# How a nanobody meets a helical antitoxin-family protein

## The surface under the binder

The target is an MbcA/ParS/Xre antitoxin family protein from Alcanivorax; the sequence shown may be only one domain of it.

Target sequence: MKSTDQNDSALFKHLLAKASPLFSGDEAQTKRWLLTPLDILGGQAPYERAQNEEGLKEVQDLIGRLLHGVFS

The patch covered by the binder is mostly helical and chemically mixed. F12 and L35 offer greasy side chains, with small A28 nearby. K31 and R32 carry positive charge. Y47, E48 and Q51 add an aromatic ring, a negative charge and a polar amide, while T36 and P37 sit in a loop.

The binder is a nanobody, a single antibody domain that reaches its target mainly through three loops, CDR1, CDR2 and CDR3. Residues are numbered sequentially along each chain.

Starting binder sequence: QVQLVESGGGLVQVGGSLRLSCVVSGSVDDFYVLGWYRQAPGKRREMVADIFRTGTPRYAGSVKGRFTISRDNAKKTSYLQMNNVKPEDTGVYYCRLFEDDDYWGQGTQVTVSS

Computed backbone of the complex, before any changes:
């Protein structure tokens, strides 16, 4: 089984790319958002929530809803 | 301008305990992950444990149940309590702060003797 350190790096980069449009490509704001506890995620940060398959789907869905709301 | 200073390393006997501390100084965002990594001679640096600002910890499988990470947000400090240490725990332990940028400490040596 692979070490979790490589998977953690890949996961964060994935979320960074997916969430980046929320902040017009501003990497610093996107990183901050990924690490900020959010009430909608039960007080967990998006990156914190995404540590399992179910949580990852929740975060991806949240990002999608926020992007659609901005454009629709 | 962010600095991480580790302390608490040293010689410890197999089955013993040791507590490492990492103090963060400088201007840094409040929402960061604090972690501990280690590197044994001839091996790659590996994650040991980290902890989100909320207090949620993560552990490498090799240390789960033996090591405990904690943090004091007011003091900008993380702690690694190492219990029931084994020879394979020998190495240099580095503190890591992750937020916008990665920051690393200088490392502290932990040597487990039989």
């Amino acid at each position: 089984m692979k070490s979790t350190d490589q998977n953690d790096s890949a996961l964060f980069k994935h979320l960074l790319a997916k969430a980046s449009p929320l902040f017009s490509g501003d990497e610093a704001q996107t990183k901050r958002w990924l690490l900020t506890p959010l009430d909608i995620l039960g007080g967990q940060a998006p990156y914190e929530r995404a540590q399992n398959e179910e949580g990852l789907k929740e975060v991806q869905d949240l990002i999608g809803r926020l992007l659609h709301g901005v454009f629709s | 301008q962010v600095q991480l200073v580790e302390s608490g390393g040293g010689l410890v006997q197999v089955g013993g305990s040791l507590r490492l501390s990492c103090v963060v100084s400088g201007s840094v965002d409040d929402f960061y992950v604090l972690g501990w990594y280690r590197q044994a001679p001839g091996k790659r640096r590996e994650m040991v444990a980290d902890i989100f600002r909320t207090g949620t910890p993560r552990y490498a499988g090799s240390v789960k149940g033996r090591f405990t990470i904690s943090r004091d947000n007011a003091k900008k400090t993380s702690y690694l309590q190492m219990n029931n240490v084994k020879p394979e725990d020998t190495g240099v332990y580095y503190c890591r702060l992750f937020e916008d940028d990665d920051y690393w400490g200088q490392g502290t040596q932990v040597t487990v003797s039989s």

In the starting model, the binder's CDR1 placed D29 in a salt bridge with target R32 and F31 against T36 and P37. In CDR2, F52 lay on Y47 and E48, T54 and T56 hydrogen-bonded to E48, and R58 hydrogen-bonded to Q51. In CDR3, F98 covered F12 and L35, while D100 lay against A28 and hydrogen-bonded to K31 through its backbone.

The structures and the verdicts on binding alike were computed; nobody has measured whether these designs bind. Below, "the template" means the best design so far, to which each new mutation was made.

## CDR2 beside Y47, E48 and Q51

The first variant carried R to Y at position 58, in the binder's CDR2. Its predicted grip on the target was looser than the template's. R58 had hydrogen-bonded to target Q51; with Y58, the model gave no binding arrangement reliable enough to read contacts from. Tyrosine is polar but lacks arginine's positive charge, which may be part of the reason. The template stayed as it was.

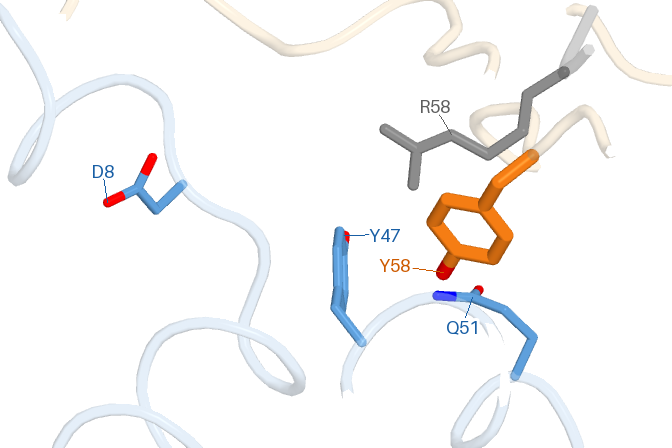
Close-up of R58Y, with the old side chain in gray, the new one in orange and target residues D8, Y47 and Q51 in blue. Each close-up shows one of several predicted models, with close polar atoms joined by dashes; the discussion ignores those that don't recur across predictions.

Next came F to T at position 52, also in CDR2. The variant was likely a poorer binder than the template. F52 had rested its aromatic ring on target Y47 and E48. T52 is much smaller and has no ring, so it probably could not cover the same surface, though the model again settled on no trustworthy arrangement. F52 was kept.

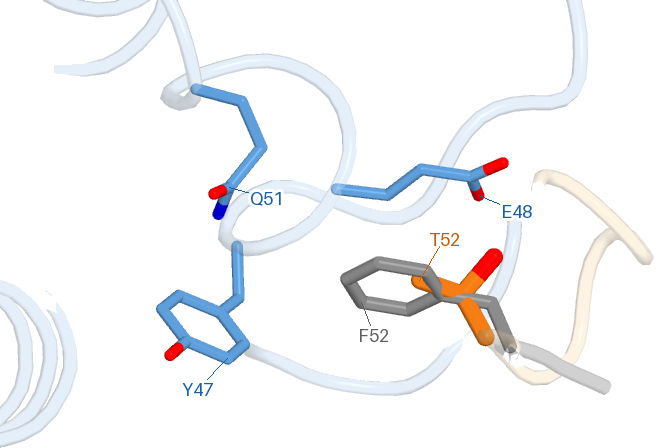
Close-up of F52T, laid onto the earlier design's pose, with target residues Y47, E48 and Q51.

## CDR3 beside A28 and K31

The third variant had D to Y at position 100, in the binder's CDR3. There was reason to expect binding neither stronger nor weaker than the template's. D100 had sat against target A28, with its backbone hydrogen-bonded to K31. Y100 made only light contact with A28, K31 and R32, and that hydrogen bond was gone. These losses would suggest weaker binding, so the contacts do not explain the level result. With no predicted gain, the mutation was not carried forward.

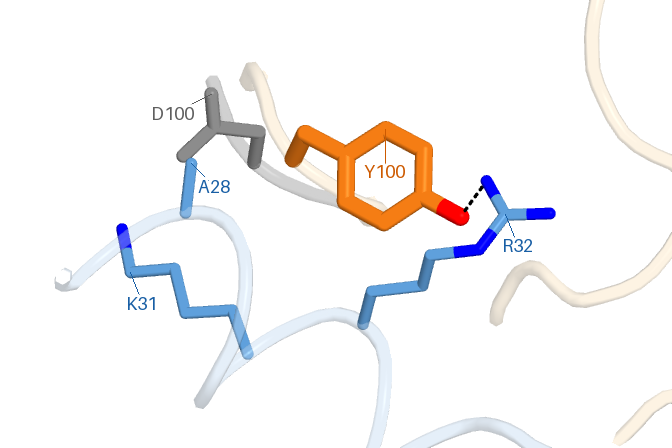
Close-up of D100Y, with target residues A28, K31 and R32.

## The E48 side and the P37 loop

T to N at position 54 returned to CDR2. Predicted binding to the target dropped. T54 had both touched target E48 and hydrogen-bonded to it. Asparagine can also form hydrogen bonds, but it is larger, and no dependable arrangement emerged for N54. Polarity alone, it seems, was not enough here. The template kept T54.

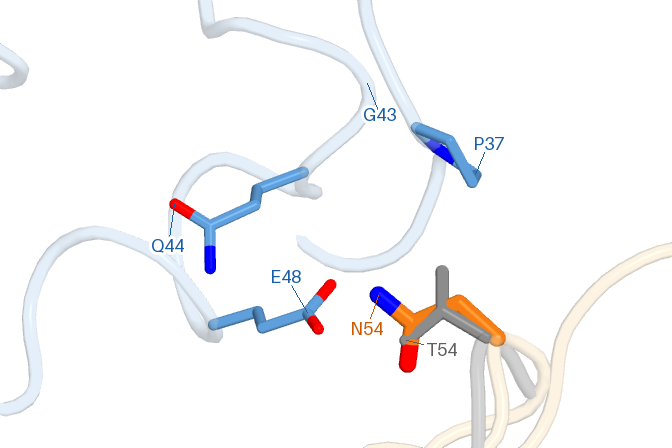
Close-up of T54N, laid onto the earlier design's pose, with target residues P37, G43, Q44 and E48.

F to G at position 31, in the binder's CDR1, followed: by prediction, no change from the template. F31 had covered target T36 and P37 with its ring. G31, which has no side chain beyond a hydrogen, only grazed L35 and P37. The aromatic contact probably contributed little to the predicted binding, since removing it cost nothing visible. F31 nevertheless remained in the template.

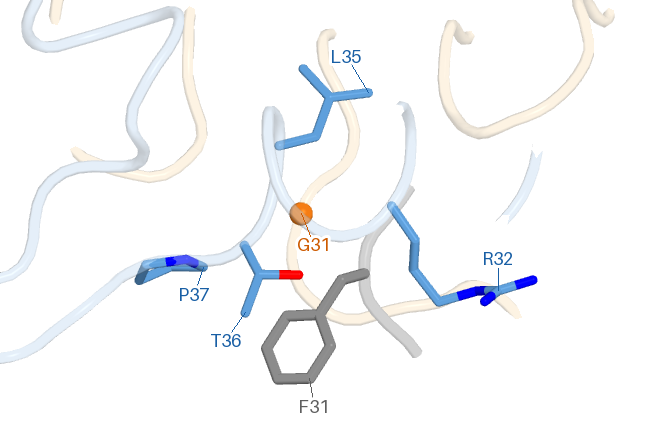
Close-up of F31G, with target residues R32, L35, T36 and P37.

## CDR3 beside F12 and L35

The next variant carried E to M at position 99, in CDR3. Its engagement with the target likely intensified. E99 had touched target K31 and L35 only lightly, and M99 did the same. The visible gain lay elsewhere: the binder's D101 formed a salt bridge with target K2. That new charge pairing may have helped, but the contacts at position 99 do not themselves account for the result. E99M was carried forward, making this variant the new template.

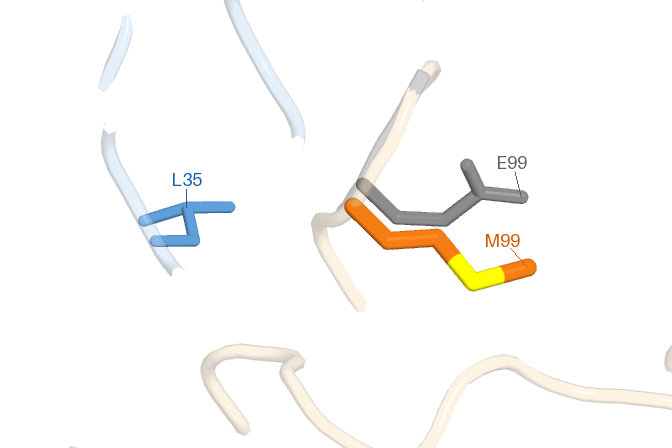
Close-up of E99M, with target residue L35.

F to L at position 98 was then added in CDR3. The variant's predicted grip on the target was tighter than before. L98 still covered target F12 and L35, as F98 had, so a greasy side chain without a ring could serve there. The modelled binder also shifted: D100 gained contact and a salt bridge with target R32, while D101 lost its salt bridge with K2. The new pairing with R32 may have contributed. F98L joined E99M in the template.

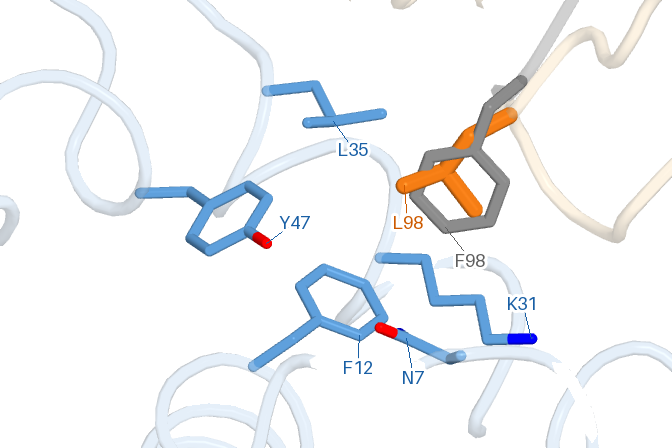
Close-up of F98L, with target residues N7, F12, K31, L35 and Y47.

## Position 58 in the new template

In this template, R58 of CDR2 hydrogen-bonded to both Y47 and Q51 on the target and lay against them. The mutation was R to K at position 58, and it made a likely poorer binder than the template. K58 touched S9, Y47 and Q51 only lightly, and neither hydrogen bond remained. Lysine keeps the positive charge, so charge alone probably does not satisfy this spot. R58 was retained.

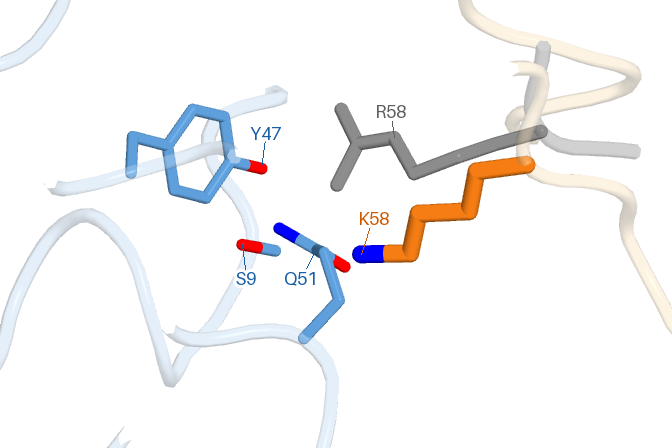
Close-up of R58K, with target residues S9, Y47 and Q51.

## CDR3 beside S3 and D8

D to V at position 102, in the binder's CDR3, came next. There was reason to expect binding to be neither stronger nor weaker. D102 had touched target S3 and hydrogen-bonded to it. V102, which has no polar group in its side chain, lost that bond and made only slight contact with D8. The S3 contact therefore probably mattered little to the prediction. The template did not change.

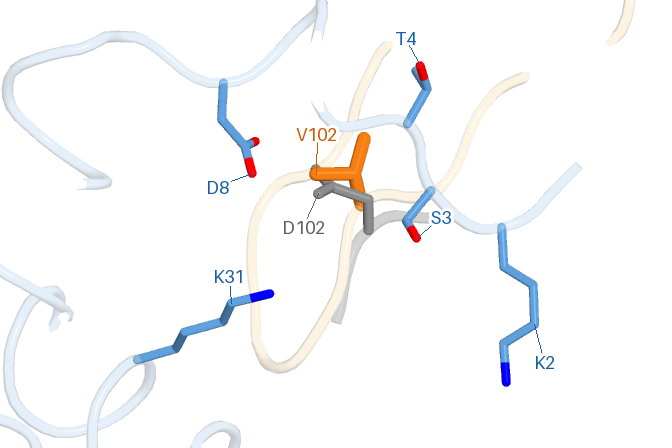
Close-up of D102V, with target residues K2, S3, T4, D8 and K31.

## CDR2 beside E48, Y47 and Q51 again

T to W at position 54 put a large aromatic side chain into CDR2. Predicted binding to the target dropped sharply. T54's contact and hydrogen bond with target E48 could not be traced in the variant, because the model found no arrangement it could support. Tryptophan's bulk is the likeliest difficulty where the small threonine had fitted. T54 stayed.

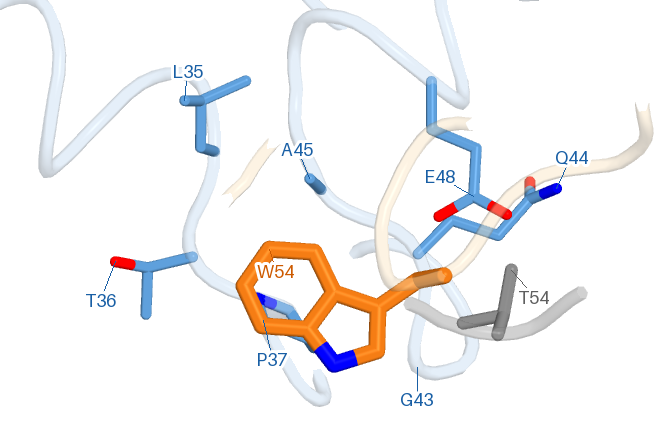
Close-up of T54W, laid onto the earlier design's pose, with target residues L35, T36, P37, G43, Q44, A45 and E48.

The following variant had R to W at position 58: by prediction, a large step back from the template. W58 lay against target D8 and Q51, but R58's hydrogen bonds to Y47 and Q51 were gone. Elsewhere, the binder's D100 lost its contact with A28. Tryptophan offers a broad surface but no positive charge, and that surface apparently did not compensate. R58 was kept.

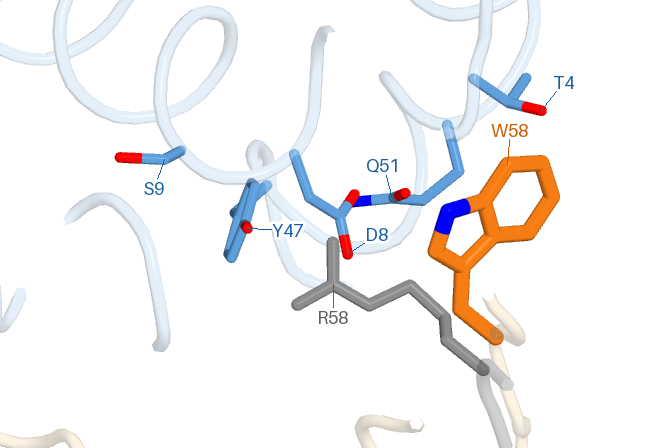
Close-up of R58W, with target residues T4, D8, S9, Y47 and Q51.

## The acidic run of CDR3

D to A at position 101 removed one negative charge from CDR3. The variant's engagement with the target likely remained steady. D101 had touched target S3 and K31 only lightly, and A101 kept just a slight contact with K31. The modelled binder shifted, bringing R58 into a salt bridge with target D8 but also setting the binder's D50 near D8, where like charges repel. Those changes may have offset one another. D101 was retained.

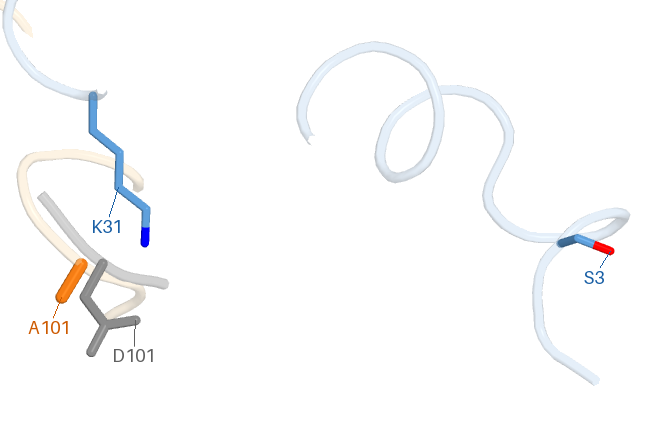
Close-up of D101A, with target residues S3 and K31.

D to Q at position 102 was tried next. The predicted grip was no tighter or looser than before. D102's contact and hydrogen bond with target S3 disappeared, and Q102 held no steady contact. The binder moved in the model, with D29 lying against R32 and R58 forming a salt bridge with D8. These gains may have balanced the loss at S3. The template kept D102.

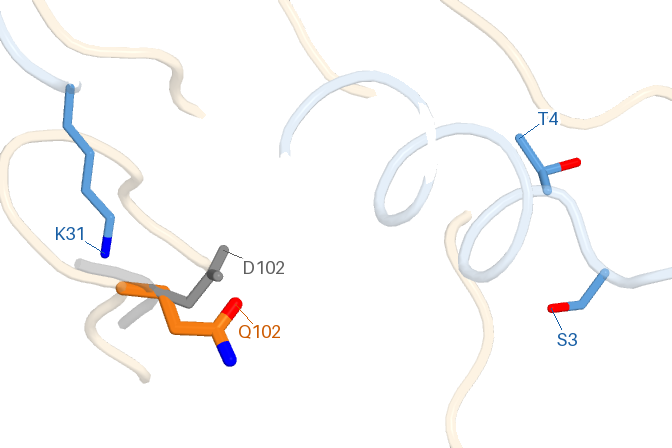
Close-up of D102Q, with target residues S3, T4 and K31.

## R32, Y47 and L35

D to L at position 29, in CDR1, likely made a poorer binder than the template. D29 had formed a salt bridge with target R32. L29 still lay against R32 but, being uncharged, could not pair with it, and the binder's D100 lost its own salt bridge with R32 as well. Losing both charge pairings plausibly explains the decline. D29 was kept.

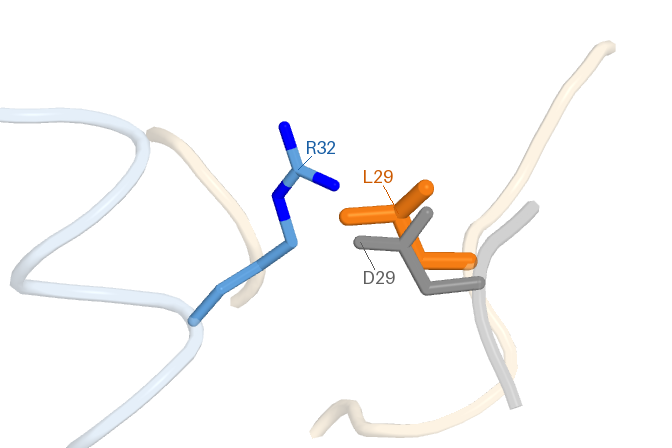
Close-up of D29L, with target residue R32.

F to Y at position 52 added a hydroxyl group to the CDR2 ring. There was reason to expect much weaker binding to the target. Y52 still touched E48 and hydrogen-bonded to the backbone of target L35, but F52's contact with Y47 was lost. So were T54's contact and hydrogen bond with E48, and T56's hydrogen bond with E48. One new bond probably could not repay those losses. F52 remained.

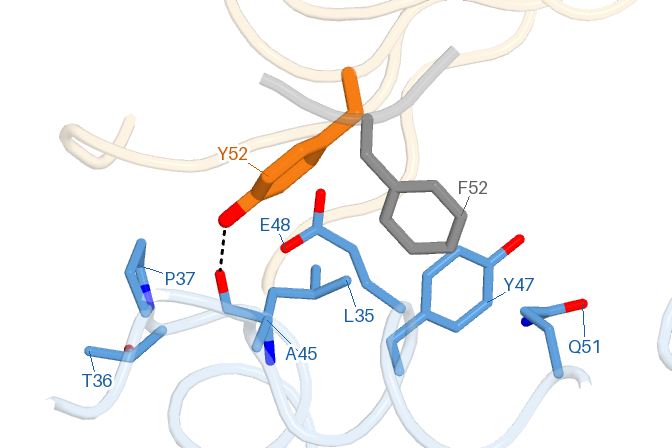
Close-up of F52Y, with target residues L35, T36, P37, A45, Y47, E48 and Q51.

V to L at position 33 changed a greasy CDR1 residue into a slightly larger one. Predicted binding to the target rose. V33 had touched target L35 only lightly; L33 kept that light contact and added another with Y47. The extra greasy surface may have helped, although the contact change was small. V33L was carried forward with E99M and F98L.

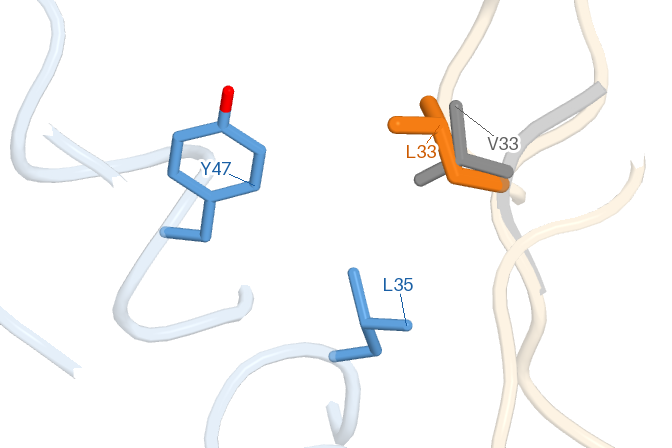
Close-up of V33L, with target residues L35 and Y47.

## The final complex

The best design overall was this V33L variant, which carries V33L, F98L and E99M together. It was predicted to bind far better than the starting binder, and its modelled interface is moderately confident.

Final binder sequence: QVQLVESGGGLVQVGGSLRLSCVVSGSVDDFYLLGWYRQAPGKRREMVADIFRTGTPRYAGSVKGRFTISRDNAKKTSYLQMNNVKPEDTGVYYCRLLMDDDYWGQGTQVTVSS

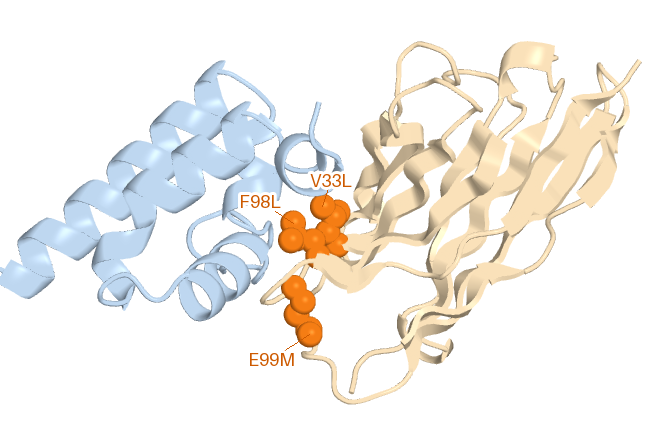
The whole final complex, with the target in pale blue, the binder in pale orange and the side chains that differ from the start as orange spheres.

## What this target wants from a binder

The predictions favor a CDR2 that keeps three features. Position 52 wants phenylalanine's plain aromatic ring against Y47 and E48; both a small polar residue and tyrosine fared worse. Position 54 wants threonine, small and able to hydrogen-bond to E48; asparagine fared worse and tryptophan far worse. Position 58 wants arginine beside Y47 and Q51, since tyrosine, lysine and tryptophan all lost ground.

In CDR1, a negative charge at position 29 suits R32, and a leucine at position 33 is favored near L35 and Y47. In CDR3, leucine at position 98 suits greasy F12 and L35. Methionine at position 99 is also favored, for reasons its contacts leave unclear.

Other positions look more forgiving. Replacing F31, D101 or D102 left predicted binding level. So did replacing D100, but that was tested before D100 paired with R32, so its tolerance in the final design is unknown. The main things to avoid are bulk at position 54, loss of arginine at position 58 and loss of the negative charge facing R32 at position 29.